# Side-chain chemistry of a minibinder against a Nonomuraea DUF3558 protein

The site on this DUF3558 domain-containing protein from Nonomuraea mixes exposed hydrocarbon with charged groups and polar loops. A helical binder, here 93 residues long, must cover the greasy parts without burying polar atoms that lack partners.

Target sequence: MTAAPQECELISASAIKIATGFKDYTAVGTKMKRGLFASCSVAEDLSAAGKLGLVIEVFDPSPNDPEDLENTKVFTGGTDLPARLGPGFTMRRKSSEGQTIASVYGWTPDYQRLLTIDIYRGAPGRDSLADATEFFRQLKPVLLDKPK

Starting binder: MKKKKEKYRKIFMDDLNYYEEELKKRNITLSEENLFLILLPVDSFFDIINSLEESFSDDDDDDEKIFKKYEFDLKRLPYRLYAIIQYIIELHQ

Backbone model:
């Protein structure tokens, strides 16, 4: 593949702009040498609340057990992922500022690795839950399914 | 339920104090990006604590349901904070 601009070595700049509606943004990534935590966080401005647009995080090991995940799904009214995407669910929540957060949480069958994707507000006219699910579909092979 | 909330608050605040001291010992000055990363779990934690305080009622059954809604995040946020602090320390070694 020809090198299109990628943020955090994970996602294309065009996909970010489409999903968030941002014209200008900063992406901040973390990558631990030992693989305990990795993230990509996208914001219009690093200095102000309410400027966050997209957060992708992977945890290995997962800090949550099956009961935690089931409780979250039940109490948020979440919906299971399509079976071909593996264990996980989607949900919608609100931030303290009232912004809609569209989330996809998915994990390995042994619960050792957790991938979370959150889109804050989203671009006008976009289905942010569908956008987050597409990010999850693309990132799952790289971030969840890869051997340690 | 108020006891559980205070338990999580104490753990998170003790962690924050410990990490502040560790960064100070290492003479680490946080960049704008570092502060942004740290504030993600910190802001989330206090949003949850405030939501719990506004939602609690005299009915213990309702409090348990509200608490279960957030327990996933309450367990994850200290780990997320730990991971971010370790990342920042690695950057300055």
């Amino acid at each position: 593949m020809t090198a299109a601009p990628q943020e955090c070595e994970l996602i294309s700049a065009s996909a970010i702009k489409i999903a968030t509606g941002f014209k200008d943004y900063t992406a901040v990534g973390t990558k631990m040498k030992r693989g305990l935590f990795a993230s990509c966080s996208v914001a219009e401005d690093l200095s102000a609340a309410g400027k966050l647009g997209l957060v992708i995080e992977v945890f290995d090991p997962s800090p949550n057990d099956p009961e935690d995940l089931e409780n979250t799904k039940v109490f948020t009214g979440g919906t299971d992922l399509p079976a071909r995407l593996g264990p996980g669910f989607t949900m919608r929540r609100k931030s303290s500022e009232g912004q809609t957060i569209a989330s996809v949480y998915g994990w390995t069958p042994d619960y050792q690795r957790l991938l979370t994707i959150d889109i804050y507000r989203g671009a006008p006219g976009r289905d942010s839950l569908a956008d987050a699910t597409e990010f999850f579909r693309q990132l799952k092979p790289v971030l969840l399914d890869k051997p340690k | 339920m108020k006891k559980k909330k205070e338990k999580y608050r104490k753990i998170f605040m003790d962690d924050l104090n410990y990490y502040e001291e560790e960064l100070k010992k290492r003479n680490i000055t946080l960049s704008e990006e570092n502060l942004f990363l740290i504030l993600l779990p910190v802001d989330s934690f206090f949003d949850i604590i405030n939501s719990l305080e506004e939602s609690f009622s005299d009915d213990d059954d309702d409090d348990e349901k509200i608490f279960k809604k957030y327990e996933f995040d309450l367990k994850r946020l200290p780990y997320r904070l730990y991971a971010i602090i370790q990342y920042i320390i690695e950057l300055h070694q």

Nothing here has been made or tested: all structures and binding effects are computed. Each trial alters the incumbent, the best design so far.

## Trial 1

Do Glu33Ala, Leu40Phe and Phe72Glu weaken predicted binding?

Result: Yes, greatly. In the incumbent, binder Glu33 touches target Val28, binder Leu40 meets target Leu52, and binder Phe72 lies among target Asp68, Leu69, Tyr105 and Leu114. The variant cannot be placed reliably, so its contacts are unknown. A carboxylate near target Asp68 may be repelled, but no change is tested alone.

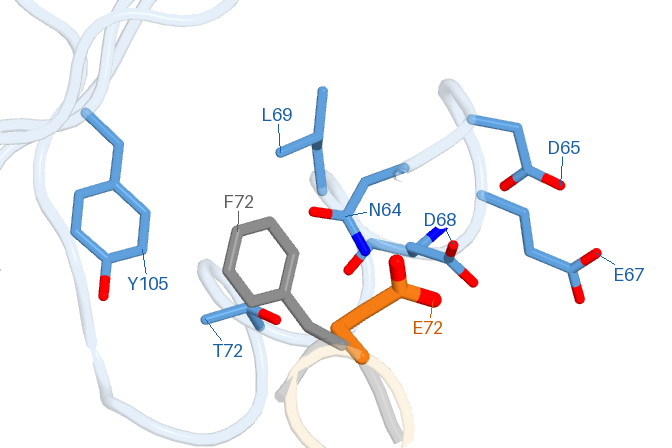
Phe72Glu, overlaid on the earlier pose, near target Asp68, Leu69 and Tyr105, with the old side chain gray, the new orange and target residues blue. The close-ups each come from a single predicted structure, whose polar contacts are dashed; the text goes by what most predictions agree on, which may be fewer bonds.

## Trial 2

Would one expect Glu32Gln, Asp47Asn and Lys75Thr to leave predicted binding weaker than the incumbent's?

Result: Yes, the variant is predicted to bind much less well. On the second helix, position 32 leaves target Leu46, and position 47 shifts its hydrogen bond from target Ser96 to Glu97. On the third, position 75 trades a salt bridge with target Asp68 for a hydrogen bond to Asn64. Losing that charge pair plausibly contributes.

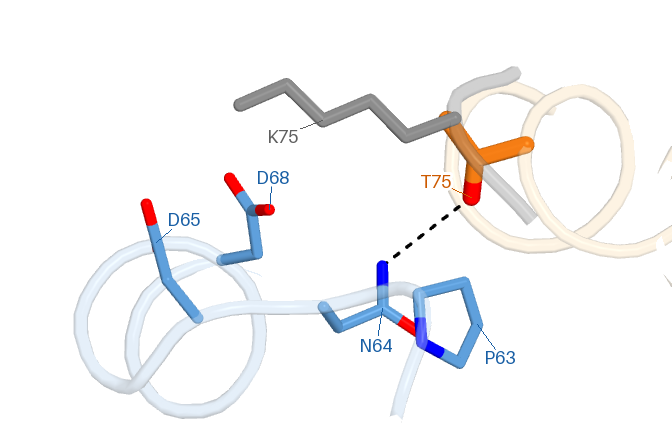
Lys75Thr beside target Asn64 and Asp68.

## Trial 3

Is the predicted effect of Lys69Leu on affinity positive, negative or null?

Result: Positive. The third-helix lysine only grazes target Phe75, whereas leucine rests against it. Branched hydrocarbon probably covers this aromatic ring better than a flexible, charged chain does. The variant becomes the incumbent.

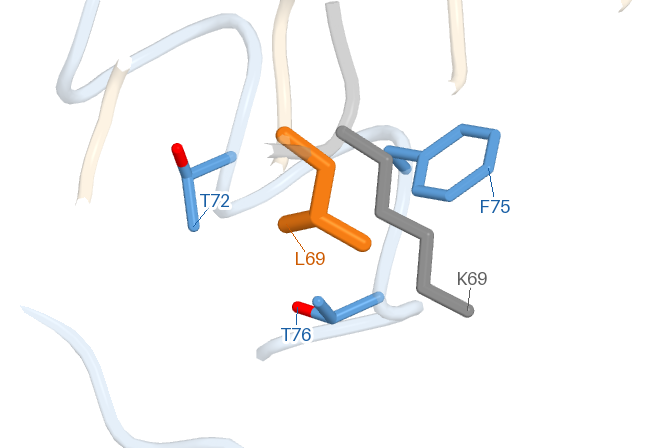
Lys69Leu beside target Thr72, Phe75 and Thr76.

## Trial 4

Do Lys65Glu, Arg76Leu and Tyr87Ser make for a weaker modelled binder?

Result: No, predicted binding is about the same. Binder position 65 leaves target Phe75. Binder Leu76 still touches target Phe59 and Pro63 but lacks arginine's hydrogen bonds to Asn64 and Tyr105; it also removes a positive charge near target Arg93. Binder Ser87 bonds to target Thr30 in place of the Gly29 backbone. Gains and losses may cancel, and the incumbent stays.

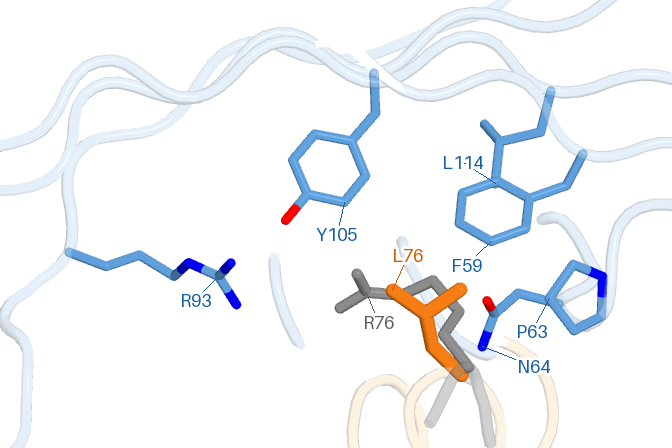
Arg76Leu among target Phe59, Pro63, Asn64 and Tyr105.

## Trial 5

Would one anticipate poorer computed binding from Leu37Lys?

Result: Yes, far poorer binding is predicted. The second-helix leucine covers target Val28 and Thr30. Lysine keeps Val28 and hydrogen-bonds to the Gly29 backbone, but loses Thr30, while binder Tyr87 loses its own bond to Gly29. The new bond probably cannot repay the cost of bringing a charge onto this patch.

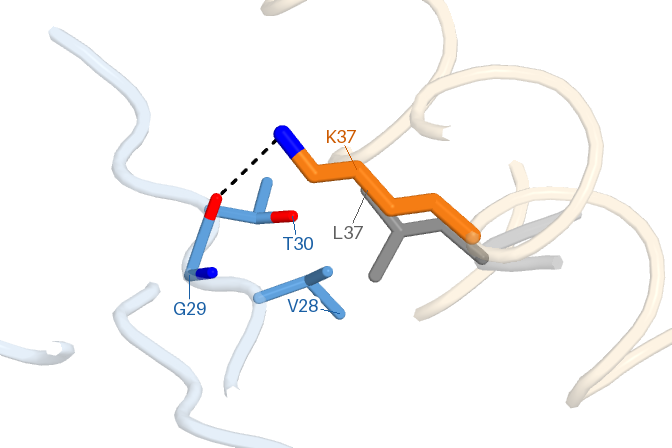
Leu37Lys beside target Val28, Gly29 and Thr30.

## Trial 6

Do Phe72Arg, Tyr79Lys and Glu90Gln raise, lower or preserve computed affinity?

Result: They lower it sharply. Binder Arg72 hydrogen-bonds to target Thr72 and Tyr105, but gives up Asp68 and Leu69 and approaches the like-charged Arg93. Binder Lys79 lacks tyrosine's bond to the target Asp60 backbone, and position 90 remains marginal. Repulsion is one possible cause among these coupled changes.

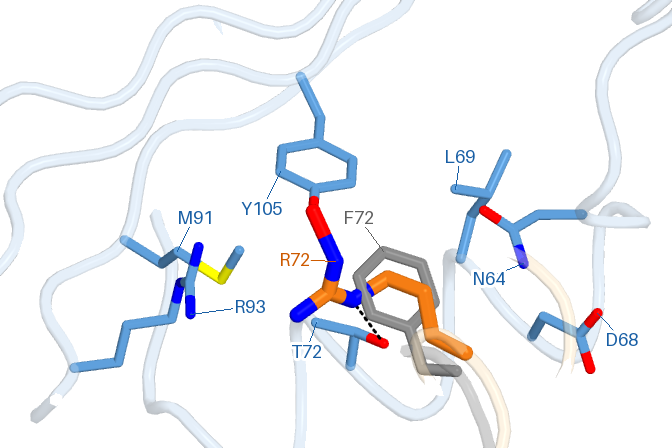
Phe72Arg near target Thr72, Arg93 and Tyr105.

## Trial 7

Is binding predicted to weaken with Phe36Ser, Asp47Ser and Tyr79Phe?

Result: Yes, greatly, and the binder shifts position. Binder Phe36 spans target Val28, Ser41, Ala43, Leu46 and Leu52; of these, serine reaches only Leu46. Binder Ser47 retains a hydrogen bond to target Ser96, while binder Phe79 loses the one to the Asp60 backbone. Uncovering the hydrophobic patch is a likely, though unisolated, cost.

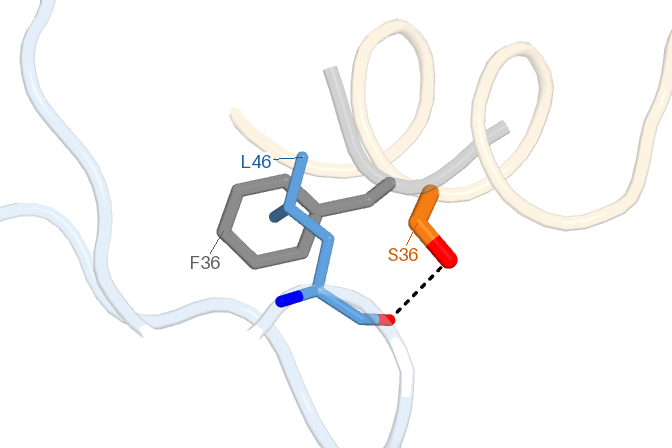
Phe36Ser beside target Leu46, with the old binder overlaid on the new pose.

## Trial 8

Would one expect the variant with Ile48Glu, Phe72Thr and Tyr79Gln to bind less well than the incumbent?

Result: No; one would expect better binding, in a shifted pose. Binder Ile48 has no stable contact, whereas glutamate hydrogen-bonds to both the side chain and backbone of target Ser96. Binder Thr72 gives up target Leu69 and Thr72 but bonds to the Tyr105 hydroxyl. At position 79, the backbone hydrogen bond moves from target Asp60 to Pro61.

Well-matched polar groups may explain the gain, though the credit cannot be divided. All three changes join Leu69 in the new incumbent.

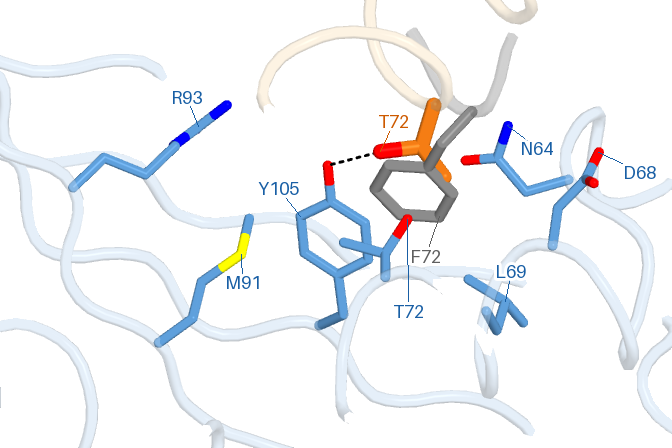
Phe72Thr among target Asn64, Asp68 and Tyr105.

## Trial 9

In this new setting, is the modelled effect of Leu37Lys positive, negative or null?

Result: Strongly negative again. Leucine now touches target Val28 and Gly29, and lysine keeps only Val28. Nearby, binder Phe36 leaves target Val28 and binder Leu40 leaves target Leu52. The charge seems to unsettle the whole hydrophobic cluster.

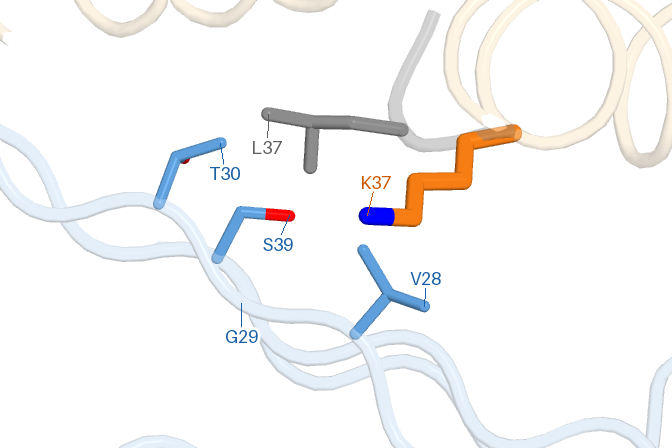
Leu37Lys near target Val28, Gly29 and Ser39.

## Trial 10

Does Lys65Gln weaken computed binding?

Result: No, it is essentially unchanged, and the incumbent stays. Both side chains lie against target Phe75. With the even outcome of trial 4, where glutamate loses this contact, that suggests the positive charge here matters little.

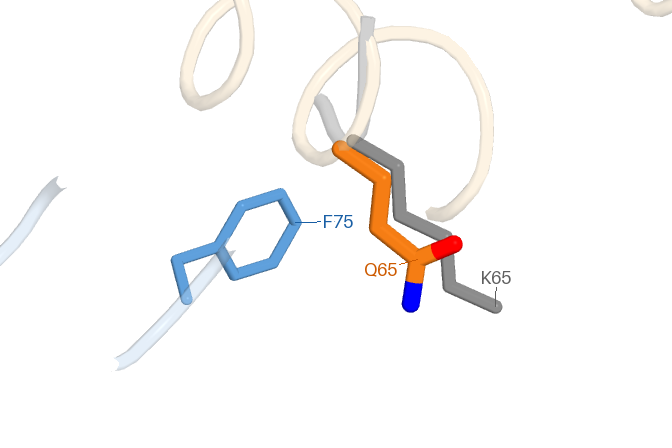
Lys65Gln beside target Phe75.

## Trial 11

Is the Ala83Gly variant predicted to bind less well than the incumbent?

Result: No, comparable binding is predicted. Alanine's methyl group touches target Phe37, which glycine hardly reaches. Binder Arg80 and Ile84 also cover that ring, perhaps making the methyl dispensable. The incumbent keeps alanine.

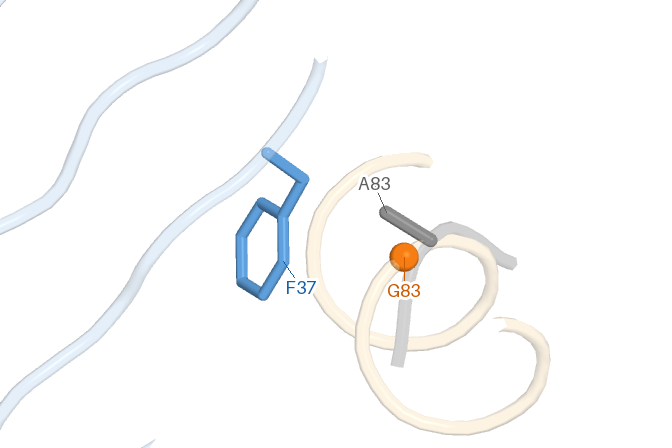
Ala83Gly beside target Phe37.

## Trial 12

Does Tyr87Ser alone help, harm or spare predicted affinity?

Result: It harms it severely. Tyrosine, late in the third helix, lies along target Thr30 and Lys31 and hydrogen-bonds to the Lys31 backbone. Serine still touches this loop and bonds to Thr30, but distant binder Glu48 loses its hold on target Ser96. Since trial 4 tolerates the same change in different company, tyrosine may matter by steadying this particular pose.

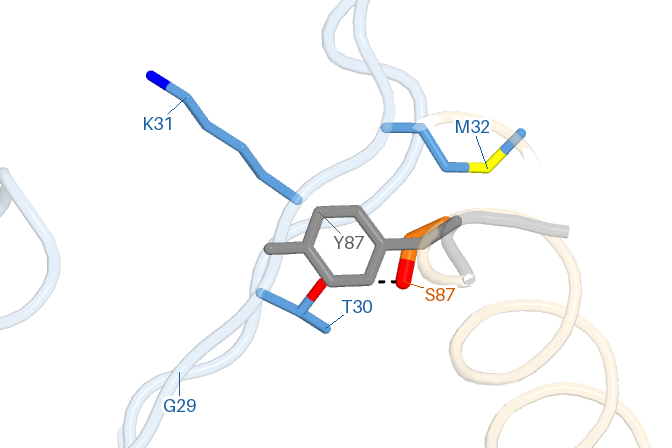
Tyr87Ser along target Thr30, Lys31 and Met32.

## Trial 13

Does Leu40Ala make for a weaker predicted binder?

Result: Yes, it is modelled as much weaker. Binder Leu40 meets target Leu52, which alanine scarcely reaches. Binder Phe36 picks up target Ser41 and Ala43, but binder Glu48 loses its bonds to target Ser96. Leucine's bulk may both bury hydrocarbon and keep the second helix properly seated.

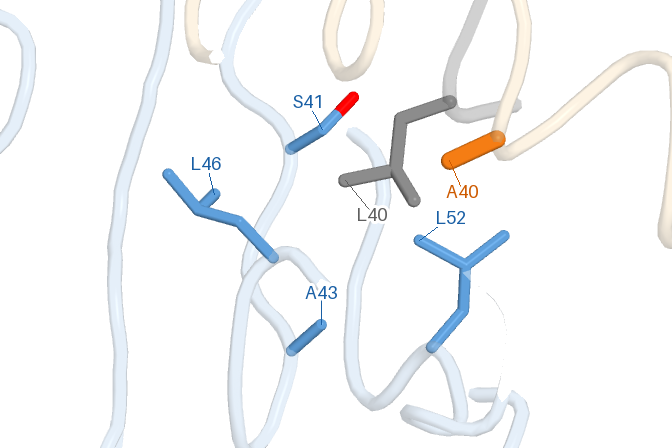
Leu40Ala near target Ala43, Leu46 and Leu52.

## Trial 14

Would one expect Gln86Met to bind less well than the incumbent?

Result: No, similar binding is expected. Neither side chain makes lasting contact with the target, so the added hydrophobicity presumably has nothing to cover. Glutamine is retained.

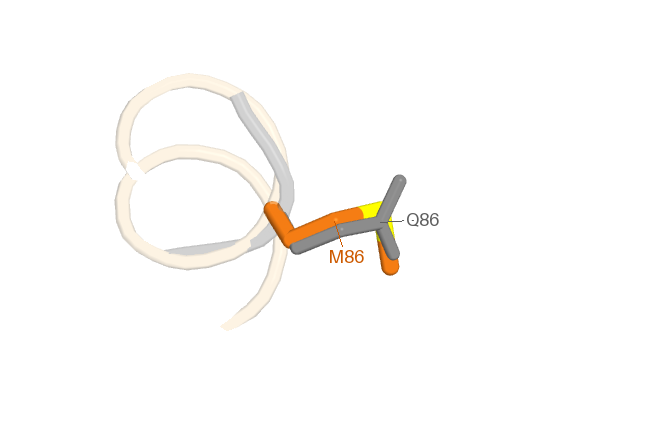
Gln86Met, with no target residue close enough to be drawn.

## Trial 15

Is the computed effect of Arg80Tyr on affinity positive, negative or null?

Result: Strongly negative. Binder Arg80 lies against target Phe37 and Phe59 and forms a salt bridge with Glu57. Tyrosine keeps the aromatic contacts but loses the charge pair. Binder Arg76 takes up Glu57 instead, apparently without making good the loss.

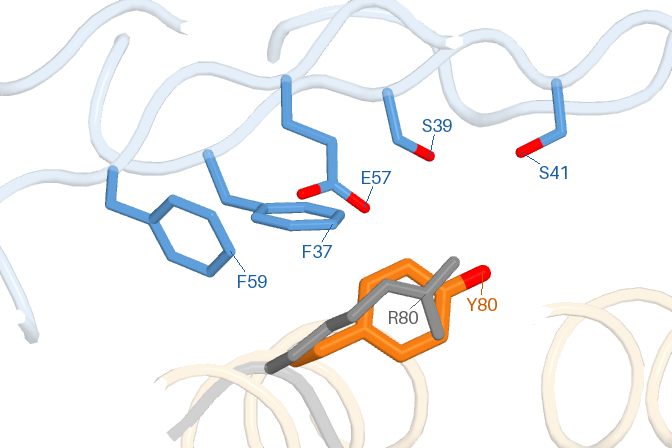
Arg80Tyr among target Phe37, Glu57 and Phe59.

## Trial 16

Do Asp15Ala, Leu37Lys and Ser44Ile weaken modelled binding?

Result: Yes, greatly, and the pose moves. Position 15, on the first helix, stays clear of the target. Binder Lys37 again loses target Gly29, and position 44 swaps target Leu52 for Val55. Lys37 is damaging on its own and could account for the result, so the other changes cannot be judged.

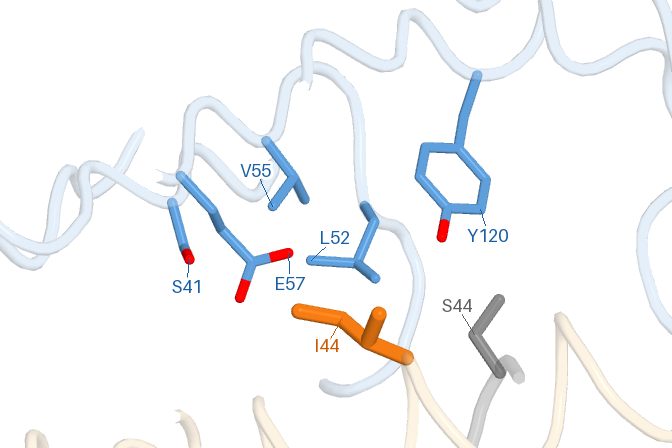
Ser44Ile near target Leu52 and Val55, with the old binder overlaid on the new pose.

## Trial 17

Would one anticipate poorer modelled binding from Arg80His?

Result: Yes, far poorer binding is expected. Histidine, shorter and mostly neutral, replaces the salt bridge to target Glu57 with a hydrogen bond and loses Phe37 and Phe59. Taken with the tyrosine variant, this suggests that the position needs arginine's combination of reach and charge.

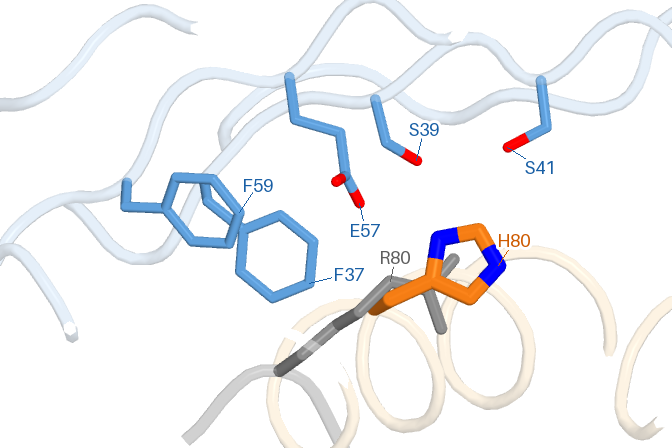
Arg80His near target Phe37, Glu57 and Phe59.

## What the target wants from a binder

The best design is that of trial 8, carrying Ile48Glu, Lys69Leu, Phe72Thr and Tyr79Gln. It is predicted to bind far better than the starting design, through a confidently modelled interface.

Final binder: MKKKKEKYRKIFMDDLNYYEEELKKRNITLSEENLFLILLPVDSFFDEINSLEESFSDDDDDDEKIFKLYETDLKRLPQRLYAIIQYIIELHQ

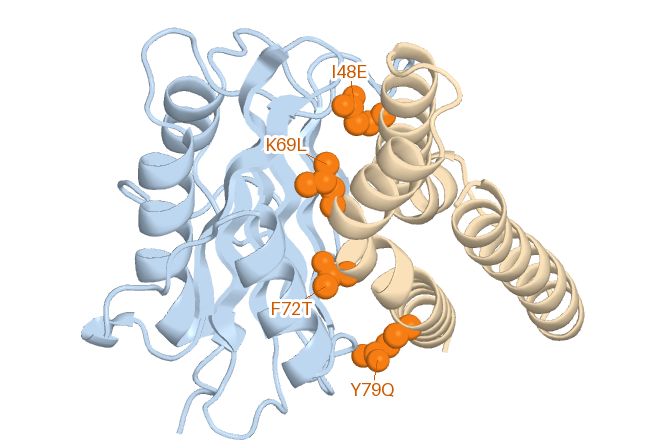
The final complex, with the target pale blue, the binder pale orange and side chains that differ from the start as orange spheres.

On the binder's second helix, the predictions favor hydrophobic side chains: Phe36 and Leu37 over target Val28, and Leu40 against target Leu52. On the third, they favor Leu69 against target Phe75, Arg80 pairing with target Glu57 beside Phe37 and Phe59, and, in the final pose, Tyr87 along target Thr30 and Lys31. The support for Phe36 comes only from combined changes.

The same caution applies to the favored polar contacts: binder Glu48 with target Ser96, a small, neutral Thr72 with target Tyr105, Gln79 with the target Pro61 backbone, and Lys75 with target Asp68. Binder positions 65, 83 and 86 tolerate the changes tried.

The predictions argue against lysine at binder position 37, shrinking Leu40 or the final design's Tyr87, and replacing Arg80 with a neutral ring. More tentatively, they disfavor either charge at binder position 72, which sits near both Asp68 and Arg93 of the target.